User: The target is an E3 ubiquitin ligase complex SCF subunit from Microsporidia.

Target sequence: MQTTTVKIKTRDGDIFNIECKHAYKSILIKNVCTSTVCSYPIHIQLSSKVFKTISGYMQVDTSHLSEKYNPLEIRFKQYDLDFFNIYSDEHLLDICNGANYLDYPCLLELCCKLIAERIKYKTVEELREFVGMGRGMSPDEACEIEKEFGWMSSEE

Starting minibinder: SRARERRRRQRVLRKMEKDHRMYQRIYRYFLELAEDEGSEEVLRKAEAFNRDVENLLEMVRKLAAQ

This is the structural model for those sequences.
């Protein structure tokens, strides 16, 4: 029996019911749903916070990818870019990692582009802070590593 | 404490390793933005970003090897 929705269980234990046409933008989910062995709910290793944002974008994502997509052929409209304007740098990085996990090519490329936009005019100090923030490392932790290993090689 | 410092270093290493492939992808887009704008300043910052990421990874690997 063919269904129009799939049930997704997140790492937090929450259940999401997503229309197949949206969920199949994740190649991971599509492959599970179309295999000869399929069990429900489909378990994914993402938090509910991250998956809620990703599934929200799935509903408004108008991209069309061929089976052999080319990243250079992916086109973003202004509303795609604007969808993520309200999110913190840390949450955007979490969404990016989630898109990579789900094998959601359009969202992965969009996230990487948006992150590059956020950092392109940063000073060296701001870039260091961004890298620490995005990896869960505080400025204090970064400074501690610099002291121990001489990371500031520009003074040498 | 020494044990707390070792756990912190291991946490930073695992986080850095997980994020490294994502940062390589971001670097590619950073380079594309520099090319699209024709900006040597943006190009230099993209290269500085990548150099900082690679240097940090190397430092964290040396720390974890102790």
């Amino acid at each position: 029996m063919q269904t129009t929705t799939v049930k997704i269980k997140t790492r937090d234990g929450d259940i999401f019911n997503i229309e197949c046409k949206h969920a199949y933008k994740s190649i991971l989910i599509k492959n599970v749903c179309t295999s000869t062995v399929c069990s429900y709910p489909i378990h994914i290793q993402l938090s509910s916070k991250v998956f809620k944002t990703i599934s929200g974008y799935m509903q408004v994502d108008t991209s069309h990818l061929s089976e052999k997509y080319n990243p250079l052929e992916i086109r973003f409209k202004q509303y795609d870019l604007d969808f993520f304007n309200i999110y913190s740098d840390e949450h955007l990085l979490d969404i990016c990692n989630g898109a990579n996990y789900l094998d959601y090519p359009c969202l992965l490329e969009l996230c990487c582009k948006l992150i590059a936009e956020r950092i392109k005019y940063k000073t060296v100090e701001e870039l260091r802070e961004f890298v620490g923030m995005g990896r869960g490392m505080s400025p204090d932790e970064a400074c501690e590593i610099e002291k121990e290993f001489g990371w500031m090689s520009s003074e040498e | 404490s020494r044990a707390r410092e070792r756990r912190r270093r291991q946490r930073v290493l695992r986080k850095m390793e997980k994020d490294h492939r994502m940062y390589q992808r971001i670097y590619r887009y950073f380079l594309e933005l520099a090319e699209d704008e024709g900006s040597e300043e943006v190009l230099r910052k993209a290269e500085a970003f990548n150099r900082d990421v690679e240097n940090l990874l190397e430092m964290v690997r040396k720390l974890a090897a102790q």

Reply: Every structure and binding outcome discussed here is computed rather than measured.

User: What does the binder mutation F49V do?

Reply: Predicted binding is essentially unchanged. F49, on helix 2, lies against target I119, L127 and V131, whereas valine reaches only L127. The binder shifts, and new contacts elsewhere may compensate. The starting design remains the parent, the best so far.

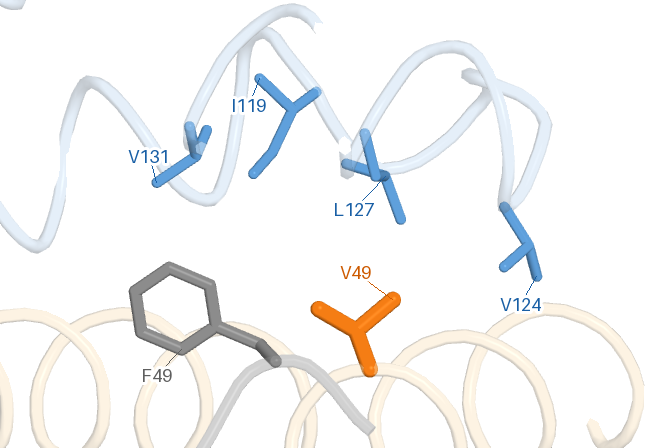
F49V beside target I119, L127 and V131, with the old side chain gray, the new one orange and target residues blue. In every panel, a dashed line is a polar contact in that particular model; only those that persist from model to model count as bonds in the text.

User: What about L33P?

Reply: This mutant ranks far lower. L33 rests on target A116 and E117, but with proline the binder has no reliable placement. Proline lacks a backbone NH and probably disrupts helix 1.

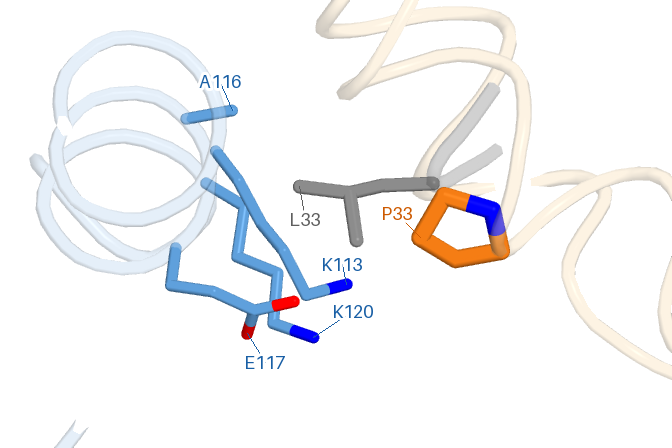
L33P near target A116 and E117.

User: And I26V, Y29T and F30M together?

Reply: They are predicted to impair binding. The original side chains cover the target helix from E109 to K120, with binder Y29 hydrogen-bonding to target E109. The mutant's pose is uncertain, and this comparison cannot single out a cause.

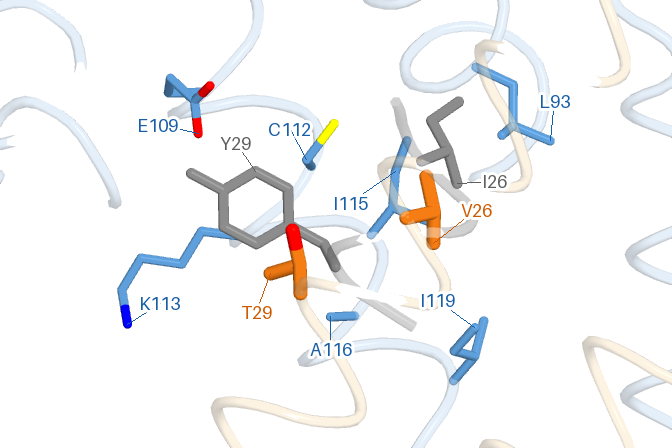
I26V and Y29T with target E109, C112, K113 and I115.

User: Suppose I26V comes with M59F and K62Y.

Reply: The ranking hardly moves, so the parent stays. V26 retains the contacts with target C112, I115 and A116. F59 keeps target I145 and F149 while trading W151 for E144, and Y62 gives up only a marginal contact with target F149.

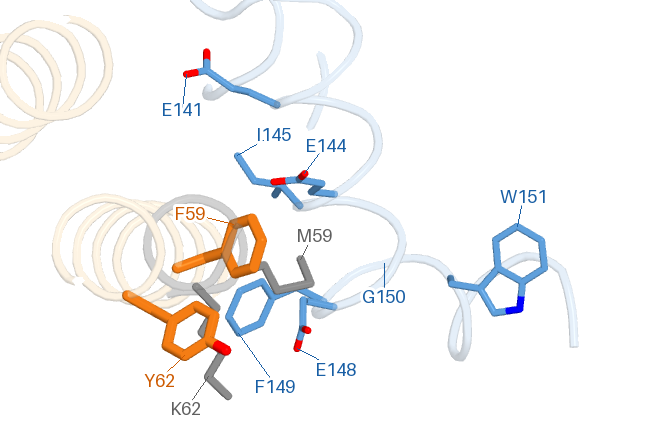
M59F and K62Y near target E144, I145, F149 and W151.

User: How do K15E, D19H and F49N fare?

Reply: Predicted binding is greatly reduced, with no dependable pose. In the parent, K15 leans on target R135, and D19 grazes target G134 and R135. Polar N49 plausibly suits the hydrophobic patch beneath F49 poorly, though the other mutations may contribute.

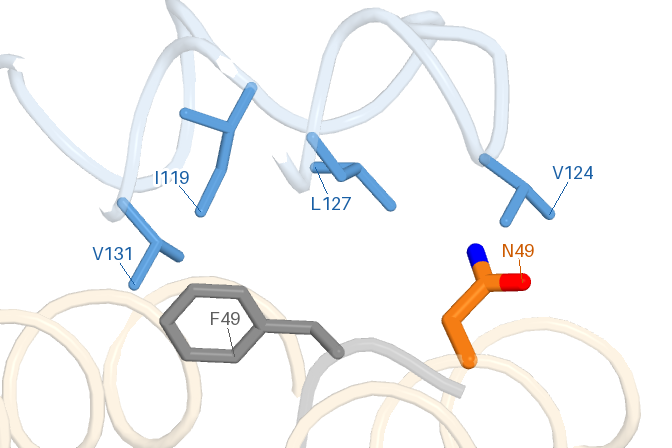
F49N, laid onto the parent's pose, with target I119, L127 and V131.

User: What happens with K45Y?

Reply: It is computed to be unfavorable. K45 hydrogen-bonds to the backbone of target Y121, and the mutant cannot be placed with confidence. A bulky ring may fit badly beside this target loop.

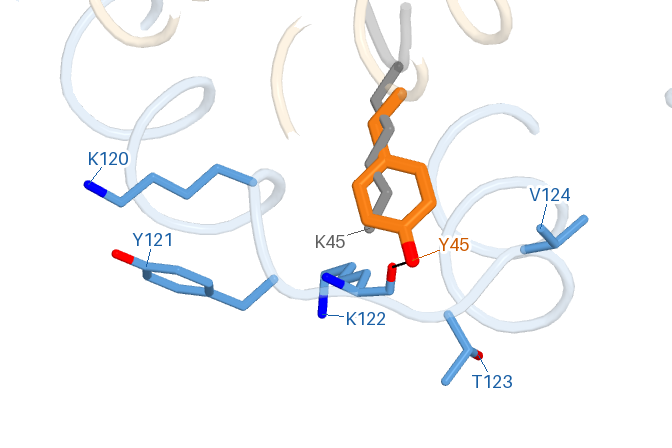
K45Y beside target K120, Y121 and K122.

User: And I26W?

Reply: It ranks about level with the parent and is not kept. Tryptophan holds target C112 and I115, leaves A116, and reaches L93 and I119. This hydrophobic site seems to accept extra bulk without rewarding it.

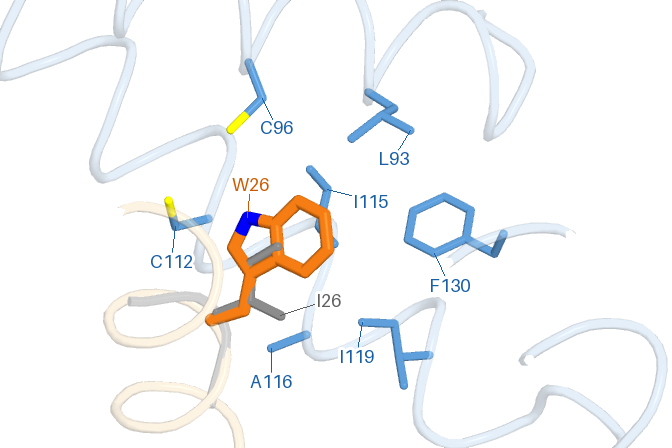
I26W among target L93, C112, I115 and I119.

User: What does N55Q do?

Reply: It is predicted to improve binding, and this mutant becomes the parent. N55 only brushes target W151, while Q55 settles against target F149. The extra methylene probably provides the reach while keeping a polar tip.

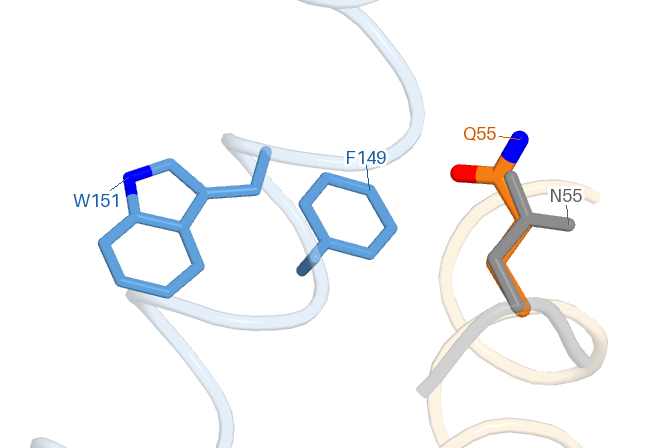
N55Q with target F149 and W151.

User: How about R8N?

Reply: Predicted binding is about the same, so R8 stays. Its salt bridge to target E141 disappears, and asparagine finds no lasting partner. A new hydrogen bond from binder Q55 to target W151 may help offset the loss.

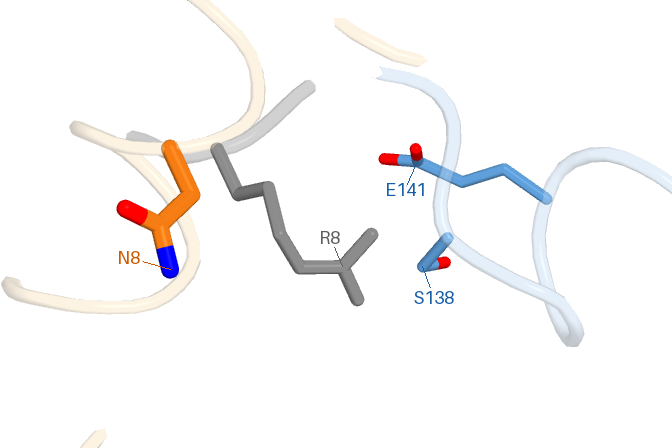
R8N near target S138 and E141.

User: What of L33M, E37F and Q66H?

Reply: The combination ranks lower. M33 adds contact with target K120, but F37 merely rests on that lysine, where E37 forms a salt bridge. H66 loses a faint contact with target E148. The pose also shifts, so the missing bridge is only one possible cause.

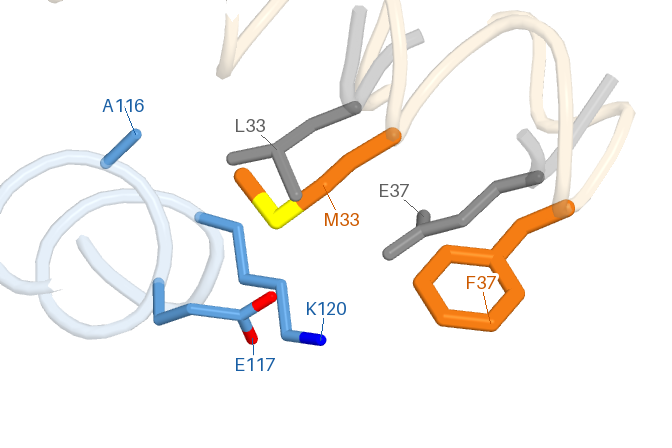
L33M and E37F with target A116, E117 and K120.

User: And E37W alone?

Reply: Predicted binding is reduced. Again an aromatic ring lies against target K120 in place of the salt bridge, suggesting that charge pairing matters more here than added surface.

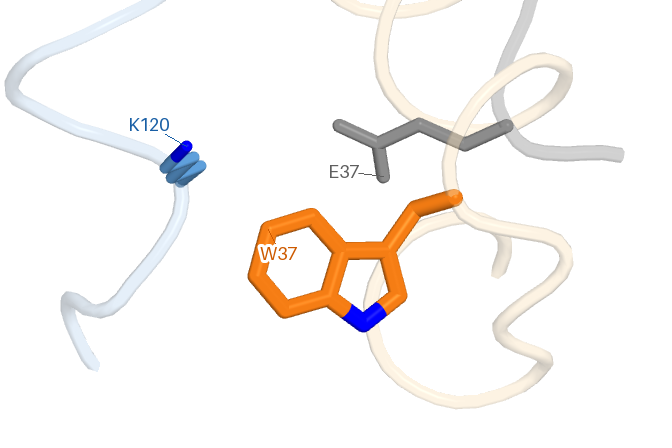
E37W beside target K120.

User: What does F30M do by itself?

Reply: It is computed to be favorable and is carried forward. F30 touches target I119 and K120, while M30 sits on target A116 and I119. Binder F49 and V53 also gain target M133, so the flexible side chain may let both helices seat better. With I26V apparently tolerated, Y29T becomes the main suspect in their earlier triple mutant.

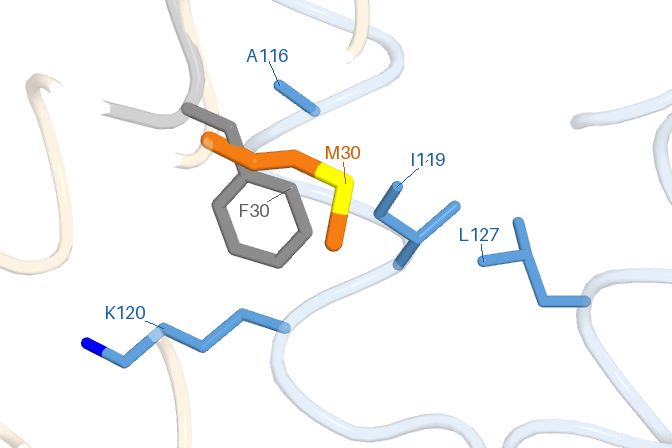
F30M with target A116, I119 and K120.

User: How does L63M compare?

Reply: It ranks lower than the parent. L63 contacts target E141, whereas methionine makes no stable contact. That loss may matter, but distant contacts rearrange too, leaving the cause unclear.

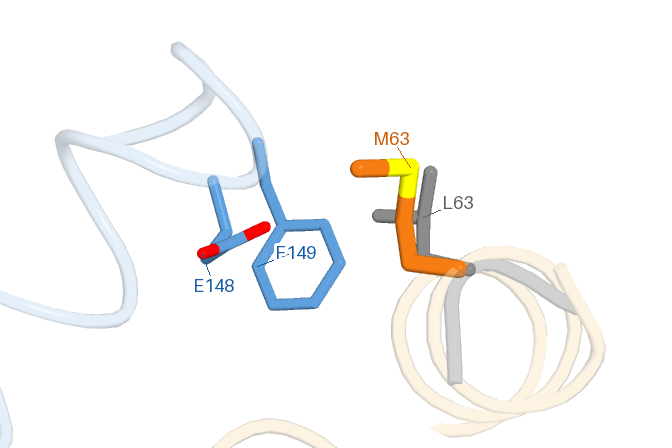
L63M near target E148 and F149, with the parent laid onto the new pose.

User: And Q55L?

Reply: This mutation is predicted to impair binding. Both side chains lie against target F149, so the local contacts do not explain it. Elsewhere, binder F49 and V53 lose target M133, which may contribute.

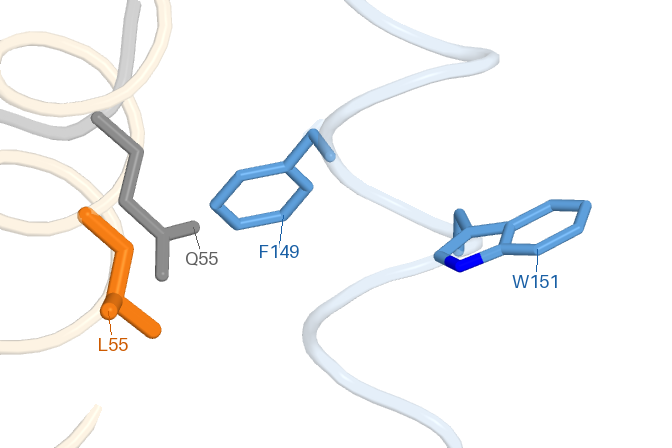
Q55L beside target F149 and W151.

User: What about D36E, K45A and D52I?

Reply: Predicted binding is improved, and all three enter the parent. Neither D36 nor E36 engages the target steadily. A45 gives up lysine's hydrogen bonds to the backbone of target K120 and K122. D52 forms a salt bridge with target R128 and touches W151, whereas I52 nestles against target L127, R128 and V131. That hydrophobic packing could explain the gain, but the pose moves and no mutation is isolated.

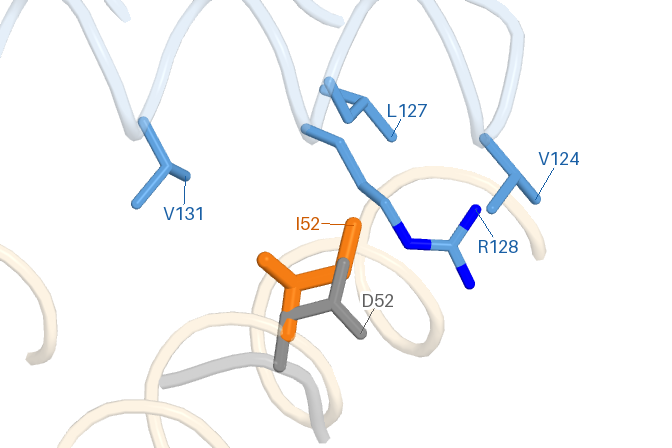
D52I with target L127, R128 and V131, the parent laid onto the new pose.

User: What happens with L63W?

Reply: It ranks higher and becomes the parent. L63, which now contacts target E148, gives way to a ring spanning target E144, I145 and F149. Binder R9 also gains a salt bridge to target E144. The broad indole probably covers this helix better than an aliphatic chain can.

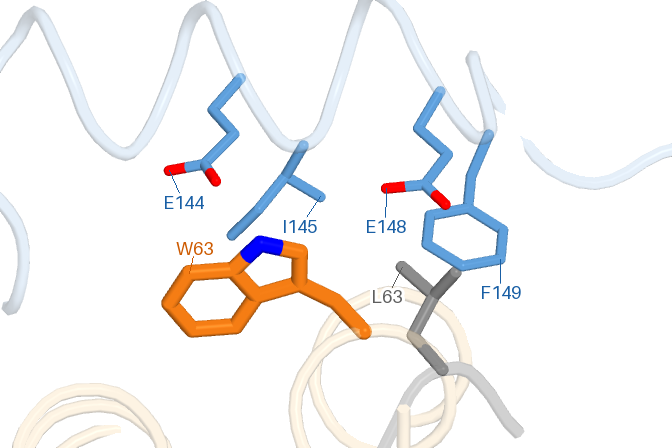
L63W against target E144, I145, E148 and F149.

User: And L33D?

Reply: The mutation is computed to be roughly neutral, so L33 stays. Aspartate abandons target A116 and E117 but forms a salt bridge with K120, apparently an even trade. This supports a backbone explanation for L33P.

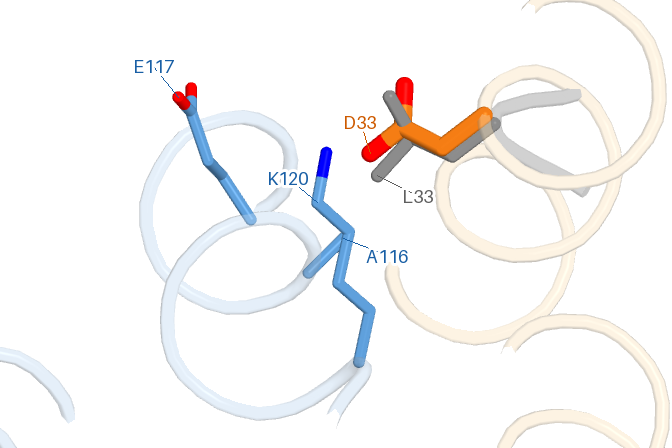
L33D near target A116, E117 and K120.

User: How does K15H fare?

Reply: Predicted binding is effectively unchanged, and K15 is retained. Either side chain rests on target G136, a contact that seems not to need lysine's charge.

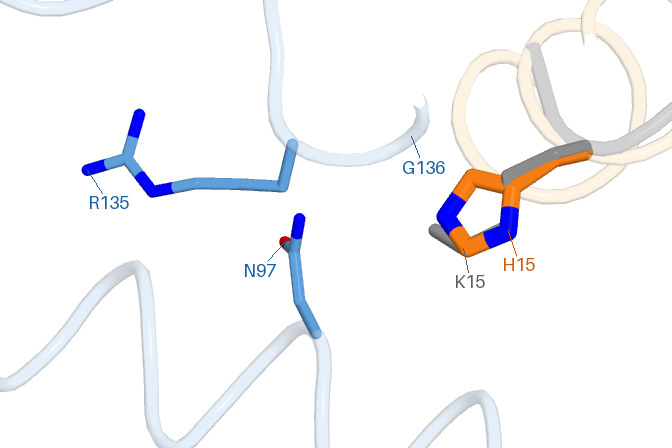
K15H with target R135 and G136.

User: Which design is best overall?

Reply: The one carrying F30M, D36E, K45A, D52I, N55Q and L63W. It ranks far higher than the start, and its interface is predicted with confidence.

Its sequence: SRARERRRRQRVLRKMEKDHRMYQRIYRYMLELAEEEGSEEVLRAAEAFNRIVEQLLEMVRKWAAQ

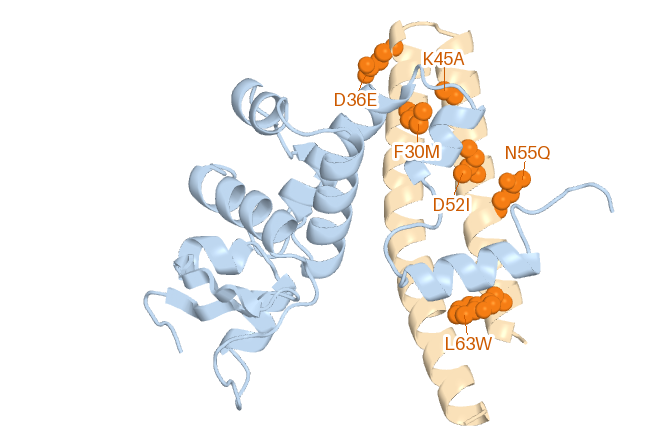
The final complex, with the target pale blue, the binder pale orange and side chains that differ from the start as orange spheres.

User: What does this target want from a binder?

Reply: The predictions favor a hydrophobic face across both helices, with polar partners at its edges. On helix 1, position 26 accepts nonpolar side chains of varied size against target C112 and I115, and methionine is preferred to phenylalanine at 30, against target A116 and I119. Binder Y29, hydrogen-bonded to target E109, is probably worth keeping, as is acidic E37 opposite target K120.

On helix 2, F49 and I52 cover target L127 and V131, although valine is tolerated at 49 and the support for I52 comes only alongside E36 and A45. Near target I145, F149 and W151, the predictions favor glutamine at 55 and tryptophan at 63, with a hydrophobic residue at 59. Binder positions 8, 15 and 33 allow some variation.

The choices to avoid, by these predictions, are proline at 33, aromatics at 37, tyrosine at 45, leucine at 55 and methionine at 63. Threonine at 29 and asparagine at 49 are also suspect, though each appears only in combination.